# Designing a minibinder for a Haloarculaceae DUF7344 domain-containing protein

Target sequence: MERDDEGLTEDRIFTLLSMGRRRELLRAVDRLGGEATVGDVTNEIVTGEHGTDAGARARKTVYVSLHQTHLPRLVESGALVHDVHEKTVHLTERGDVLLAYLRFDPTAERAGLLSRVLRPGGRNRAK

Starting binder sequence: MGKNVRKTYEDLDRLIDKVLRVVEDEEKKEKIRELQAEIRKIAEDLEPDDNTIEFYKSSKEKIDKIAELLPPKVAKAFRDEFLAIHIQYLPN

Modelled complex:
């Protein structure tokens, strides 16, 4: 499905990443190698929240929220592709863009593009 | 939730200071400083239970105006860092 570049506007990125469950969904698919079943993604999130001894109810709660709400939003954005027949989700190049914002550390000198573009101490120090 | 807005504002204010250090046009600097002050007031005027989502929404227009004063490559980097800063302190 083709999505034009307006699909990753700043407002859209912020809205997509405003929900903690969607951030966890993206991180889980990434940790699983960029492709995983929805069941495995669910287990990954549950394990991160509750450890390995979480019960079936915790898994069902997470699974339902992913299926009904968060997976459709990330698929609509083009960040994930959902193969409903194989029950898998696949991280896309757009998904990688979203993940980059989650890894950003604004306190590091080389954290963002602005620091590299401006090169701290540039022309202002040359005076 | 006020703590996260304060942290977001402090990081954003630091980001704008970086831009000011490299902008040489004094008219552009003056406009950026005015917008920076408006963003500070937005952060200070938010309700105690407002979060970084409200700060993002309230400040975005001012950020766009700052970016319009910057060369395209600097503007893109500035916008990317603005976005990352607001995402970092989002509630779970």
């Amino acid at each position: 499905m083709e999505r034009d570049d307006e699909g990753l506007t700043e407002d859209r990125i912020f809205t997509l990443l405003s929900m903690g469950r969607r951030r966890e969904l993206l991180r889980a698919v990434d940790r699983l190698g960029g492709e995983a079943t929805v069941g495995d993604v669910t287990n990954e999130i549950v394990t991160g929240e509750h450890g390995t001894d979480a019960g079936a109810r915790a898994r069902k709660t997470v699974y339902v929220s992913l299926h009904q709400t968060h997976l459709p939003r990330l698929v609509e954005s083009g960040a994930l592709v959902h193969d409903v027949h194989e029950k898998t989700v696949h991280l896309t190049e757009r998904g990688d863009v979203l993940l980059a914002y989650l890894r950003f550390d604004p306190t590091a000198e080389r954290a963002g593009l602005l620091s590299r573009v401006l090169r701290p101490g540039g022309r202002n120090r040359a005076k | 939730m006020g703590k996260n807005v304060r942290k977001t504002y402090e990081d954003l204010d630091r980001l704008i200071d970086k831009v000011l250090r490299v902008v040489e046009d004094e008219e552009k600097k003056e406009k950026i400083r005015e917008l920076q002050a408006e963003i500070r007031k937005i952060a200070e005027d938010l309700e105690p239970d407002d979060n970084t989502i409200e700060f993002y929404k309230s400040s975005k227009e001012k950020i766009d105006k700052i970016a319009e004063l910057l060369p395209p490559k600097v503007a893109k980097a500035f916008r990317d860092e603005f976005l990352a800063i607001h995402i970092q302190y989002l509630p779970n």

All structures and binding outcomes here are computed predictions, not measurements.

## Helix 4 and the binder's first helix

How does the starting design respond to V22L in helix 1 with R79E in helix 4?

Result: It ranks far lower. Binder Leu22 keeps the valine's contact with target Leu118, but Glu79 replaces a salt bridge to target Glu10 with a pairing of negative charges. Repulsion is a likely cause, though neither substitution is tested alone.

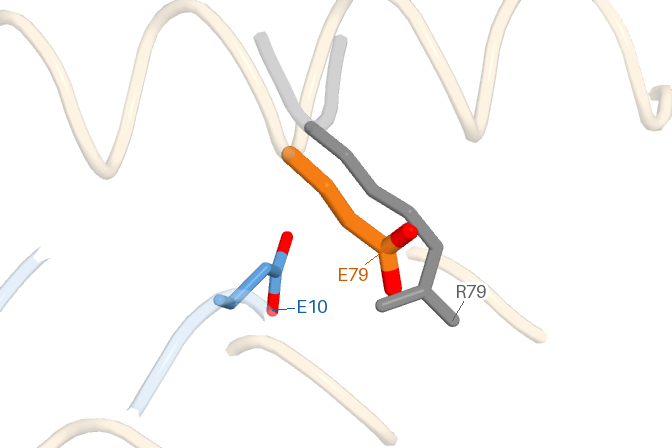
R79E beside target Glu10, with the old side chain gray, the new one orange and target residues blue. In every panel, a dashed line is a polar contact in that particular model; only those that persist from model to model count as bonds in the text.

What does K18E do in helix 1?

Result: The rank is about the same. Binder Lys18 only grazes the target, whereas Glu18 hydrogen-bonds to the backbone of target Leu113 and Leu114. Binder Ala77 loses touch with those leucines, perhaps offsetting the gain.

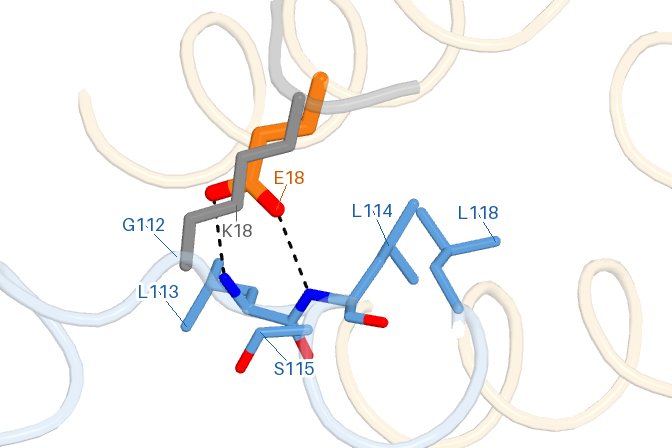
K18E with target Gly112, Leu113, Leu114, Ser115 and Leu118.

## The binder's loops

What about K18R with L90M, in the loop after helix 4?

Result: Predicted affinity is lower. Binder Arg18 stays at the fringe, while Met90 keeps the leucine's contacts with target Phe14 and Ser18 and adds Leu17. Binder Ile87 loses Phe14, but the contacts do not single out either substitution.

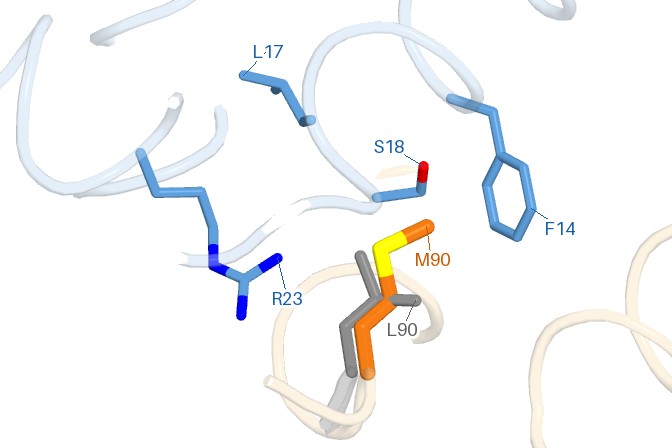
L90M with target Phe14, Leu17, Ser18 and Arg23.

Does E24D, in the loop after helix 1, matter?

Result: The design ranks about level with the start. Neither acidic side chain makes a lasting contact with the target.

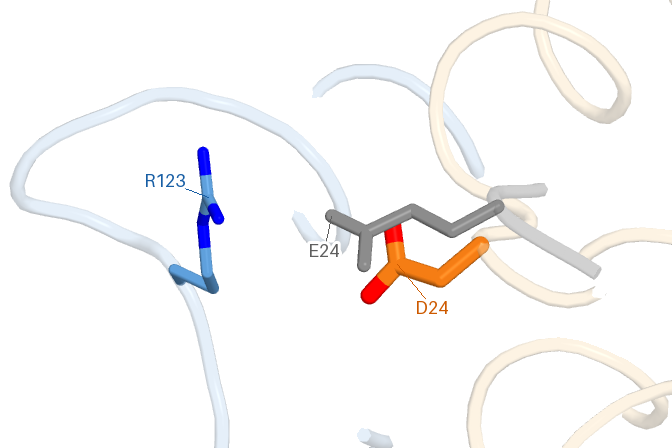
E24D near target Arg123.

## Around target Phe14

What follows from Y56N in helix 3?

Result: Predicted affinity is far lower. Binder Tyr56 lies against target Phe14 and hydrogen-bonds to target Asp11. Asn56 still touches Phe14 but loses Asp11, probably because it lacks the tyrosine's reach.

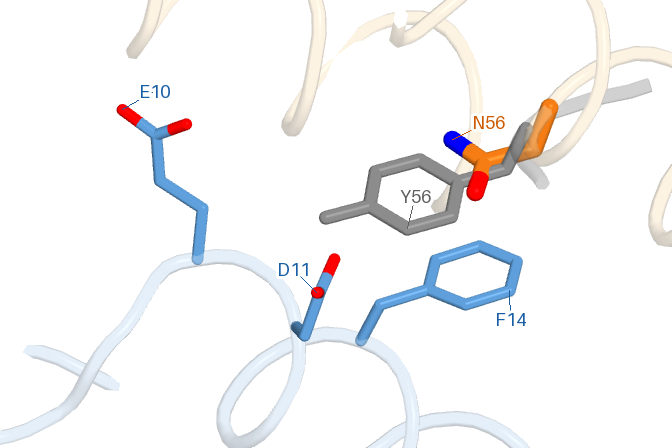
Y56N with target Glu10, Asp11 and Phe14.

How does L83W fare in helix 4?

Result: It ranks far lower. Binder Leu83 nestles among target Glu10, Ile13, Phe14 and Tyr101. With tryptophan, the complex cannot be reliably placed, suggesting that the site is too tight for the larger ring system.

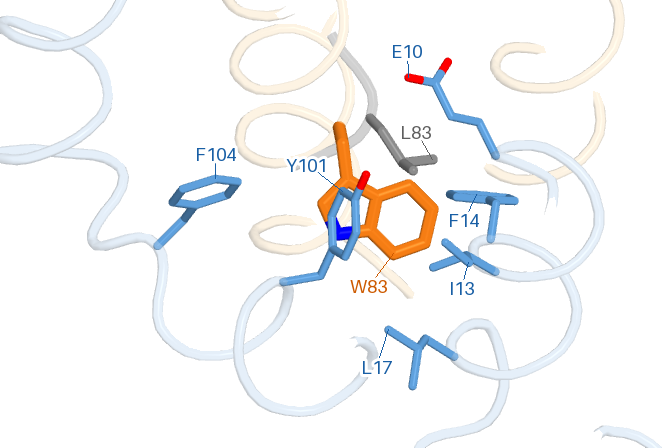
L83W among target Glu10, Ile13, Phe14, Leu17, Tyr101 and Phe104.

And if L83W comes with A77H in the same helix?

Result: Predicted affinity is again far lower. Binder Ala77 ordinarily meets target Leu113, Leu114 and Val117, but this design has no dependable binding arrangement. Since L83W alone has that effect, the histidine cannot be judged.

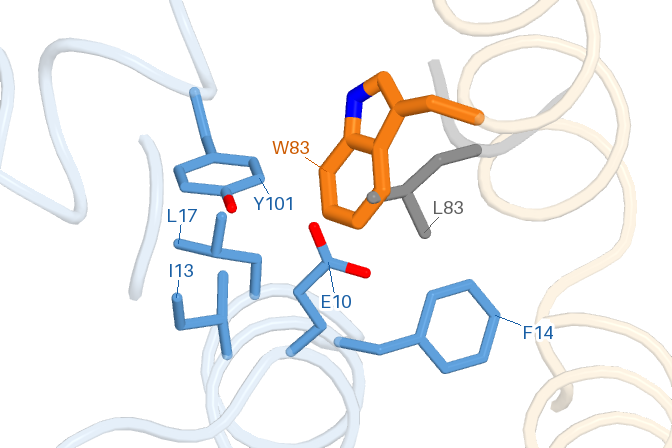
L83W, from the design with A77H, among target Glu10, Ile13, Phe14, Leu17 and Tyr101.

## Charged positions on helices 3 and 4

What happens with K73V and D80K, both in helix 4?

Result: The design ranks higher and becomes the running best, carrying both substitutions forward. Binder Val73 retains the lysine's contact with target Val117, now with a nonpolar side chain. Lys80 trades the aspartate's hydrogen bond to target Tyr101 for contact with Leu113, and removes a negative charge near the acidic start of the target. Either substitution could be responsible.

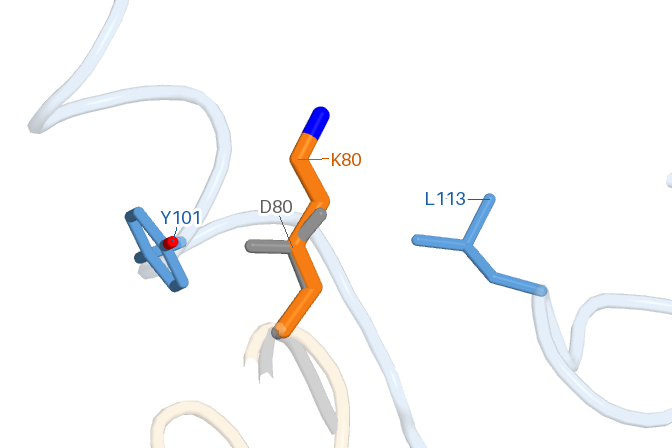
D80K with target Tyr101 and Leu113.

How does the running best take D64E in helix 3?

Result: Predicted affinity is lower. Both acids sit near the like charge of target Glu10, but with Glu64, binder Lys60 switches its salt bridge from Glu10 to target Asp11. The longer acid may disturb a favorable pairing.

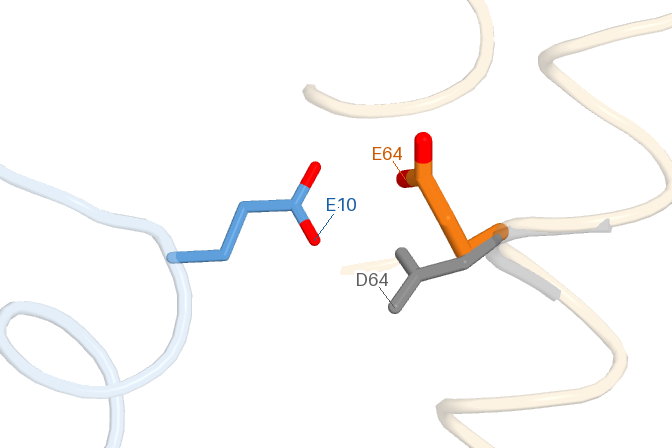
D64E beside target Glu10.

What comes of Y56D in helix 3 with K80Y in helix 4?

Result: This pair ranks far lower. Binder Asp56 loses the tyrosine's hold on target Asp11 and Phe14, Tyr80 meets target Tyr101 instead of Leu113, and Lys60 loses its bridge to Glu10. Given Y56N, position 56 is the likelier cause, though K80Y may contribute.

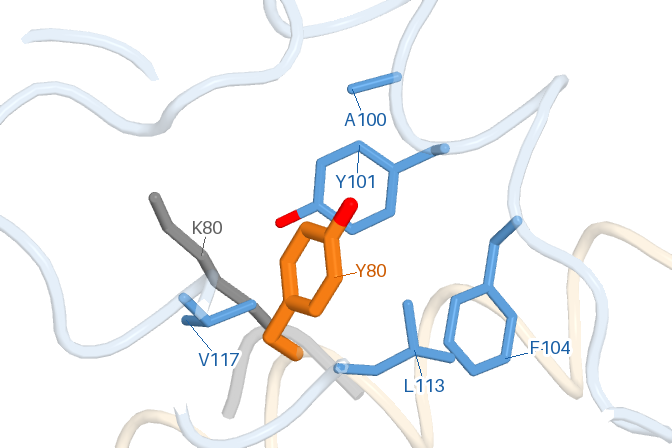
K80Y with target Ala100, Tyr101, Phe104, Leu113 and Val117.

## Along the groove-facing helices

What is the effect of K18L in helix 1?

Result: Predicted affinity is essentially unchanged. In the running best, binder Lys18 rests against target Leu114, and leucine does likewise, so the charge appears dispensable.

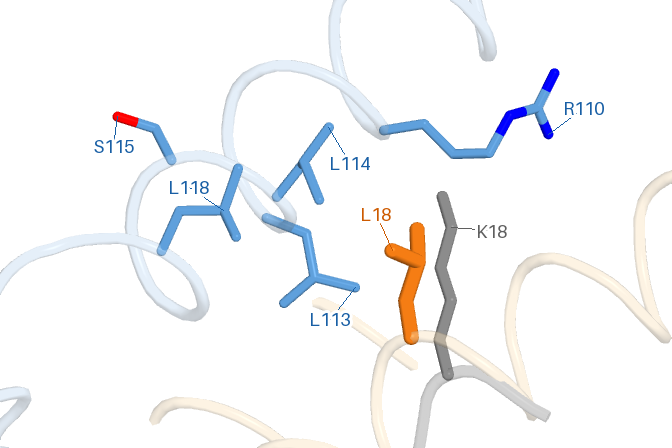
K18L with target Arg110, Leu113, Leu114, Ser115 and Leu118.

Where does R79K in helix 4 leave the design?

Result: It ranks about the same. Binder Lys79 gives up the arginine's contact with target Glu2 but preserves the salt bridge to Glu10. Positive charge seems to matter more than which residue supplies it.

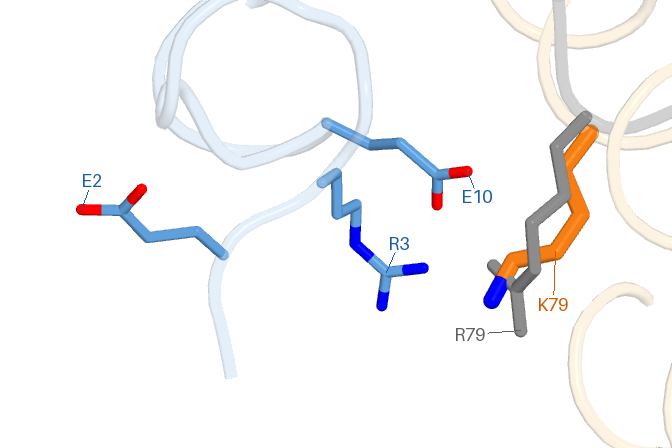
R79K with target Glu2, Arg3 and Glu10.

What about A84K, further along helix 4?

Result: The rank hardly moves. Binder Ala84 touches target Phe104, whereas Lys84 lies against Tyr101. Binder Glu81 loses a hydrogen bond to the backbone of target Leu114, with no clear net cost.

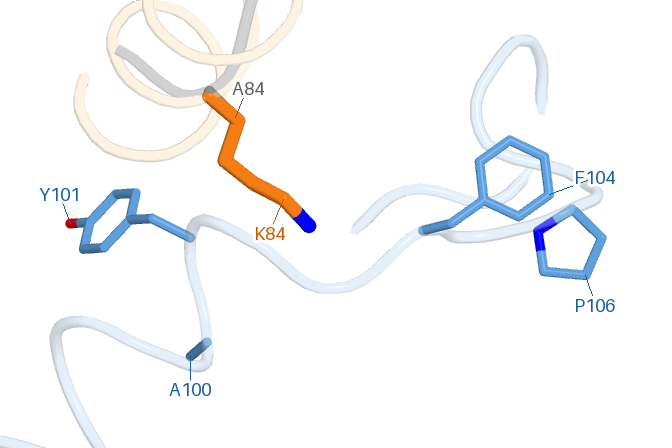
A84K with target Ala100, Tyr101, Phe104 and Pro106.

How does Y56S in helix 3 compare?

Result: Predicted affinity is far lower. With serine replacing the binder tyrosine that spans target Asp11 and Phe14, the model settles on no trustworthy complex. Every replacement tried here is smaller and lacks the ring, which suggests that reach and aromatic surface matter.

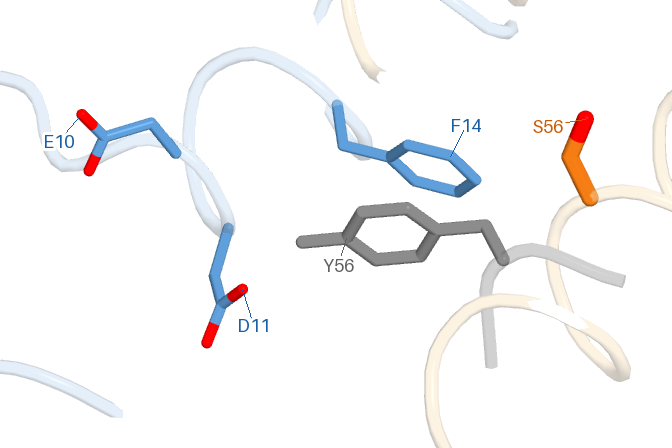
Y56S with target Glu10, Asp11 and Phe14.

## Helix 1 and the target's C-terminal stretch

What do L15I in helix 1 and A77V in helix 4 do together?

Result: The design stays about level with the running best. Binder Ile15 keeps the leucine's contact with target Leu114. Val77 adds target Val117 to the alanine's contacts with Leu113 and Leu114, while binder Lys80 loses Leu113. This greasy patch seems to tolerate modest changes of shape.

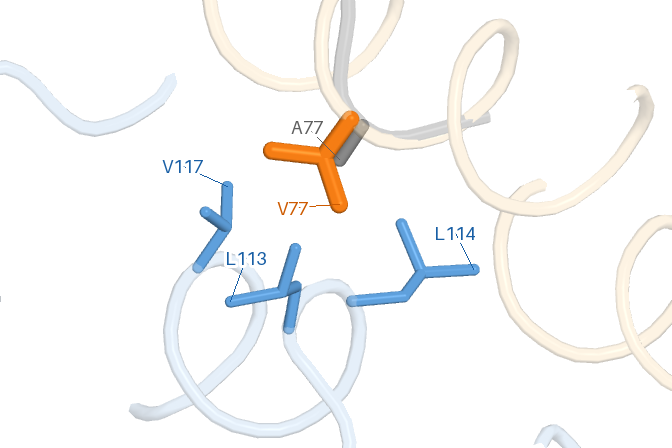
A77V with target Leu113, Leu114 and Val117.

What happens with D11Y in the binder's helix 1?

Result: Predicted affinity is higher, and this design becomes the running best. Binder Asp11 only brushes target Thr107, whereas Tyr11 settles against target Phe104 and Pro106. Aromatic rings pair well with both phenylalanine and proline, which plausibly explains the gain. Elsewhere, binder Lys80 forms a salt bridge with target Asp5, and Lys18 trades contact with target Leu114 for a hydrogen bond to Ser115.

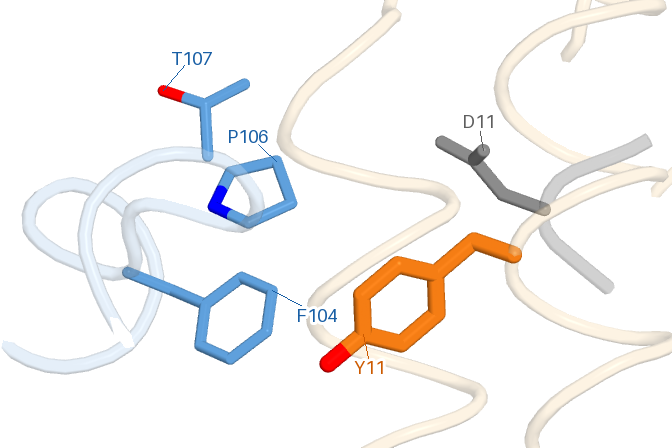
D11Y with target Phe104, Pro106 and Thr107.

Does Y9H, in the same helix, make a difference?

Result: The rank is about the same, so the running best stands. Neither residue engages the target consistently.

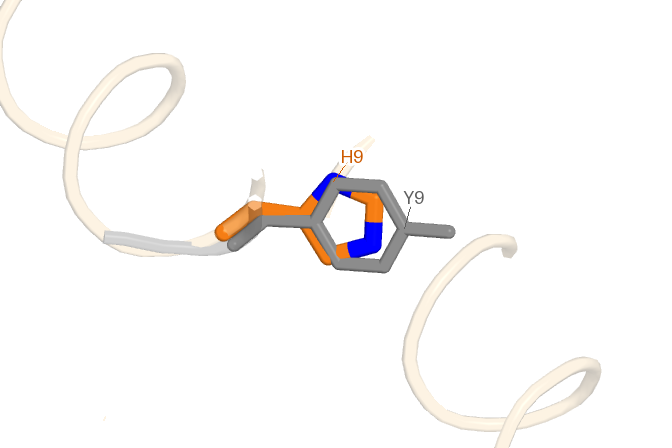
Y9H, with no target residue close enough to draw.

## The whole interface

The best design overall carries D11Y, K73V and D80K. It ranks far higher than the start, and its interface is confidently predicted.

Final binder sequence: MGKNVRKTYEYLDRLIDKVLRVVEDEEKKEKIRELQAEIRKIAEDLEPDDNTIEFYKSSKEKIDKIAELLPPVVAKAFRKEFLAIHIQYLPN

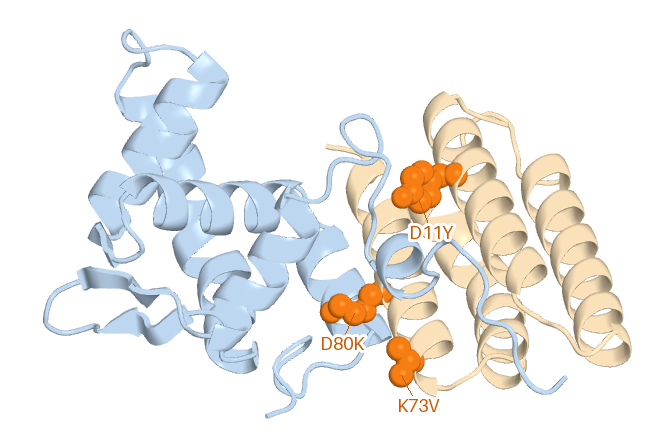
The final complex, with the target pale blue, the binder pale orange and side chains that differ from the start as orange spheres.

What does this target want from a binder? Around target Phe14, the predictions favor tyrosine at binder position 56, also reaching target Asp11, and leucine at 83, with Ile53, His86, Ile87 and Leu90 alongside. They favor an aromatic ring at binder position 11 against target Phe104 and Pro106.

Target Leu113, Leu114, Val117 and Leu118 are met by nonpolar binder residues at 15, 19, 22, 73, 74, 77 and 78, while binder Glu81 hydrogen-bonds to the backbone there. Target Glu10 pairs with binder Lys60 and with either arginine or lysine at 79. Lys80 faces target Asp5, though its benefit is seen only together with Val73.

The predictions argue against small polar residues at binder position 56, tryptophan at 83, glutamate at 64 and, less certainly, an acid at 79. The substitutions tried alone at 9, 18, 24 and 84 make little difference to predicted affinity.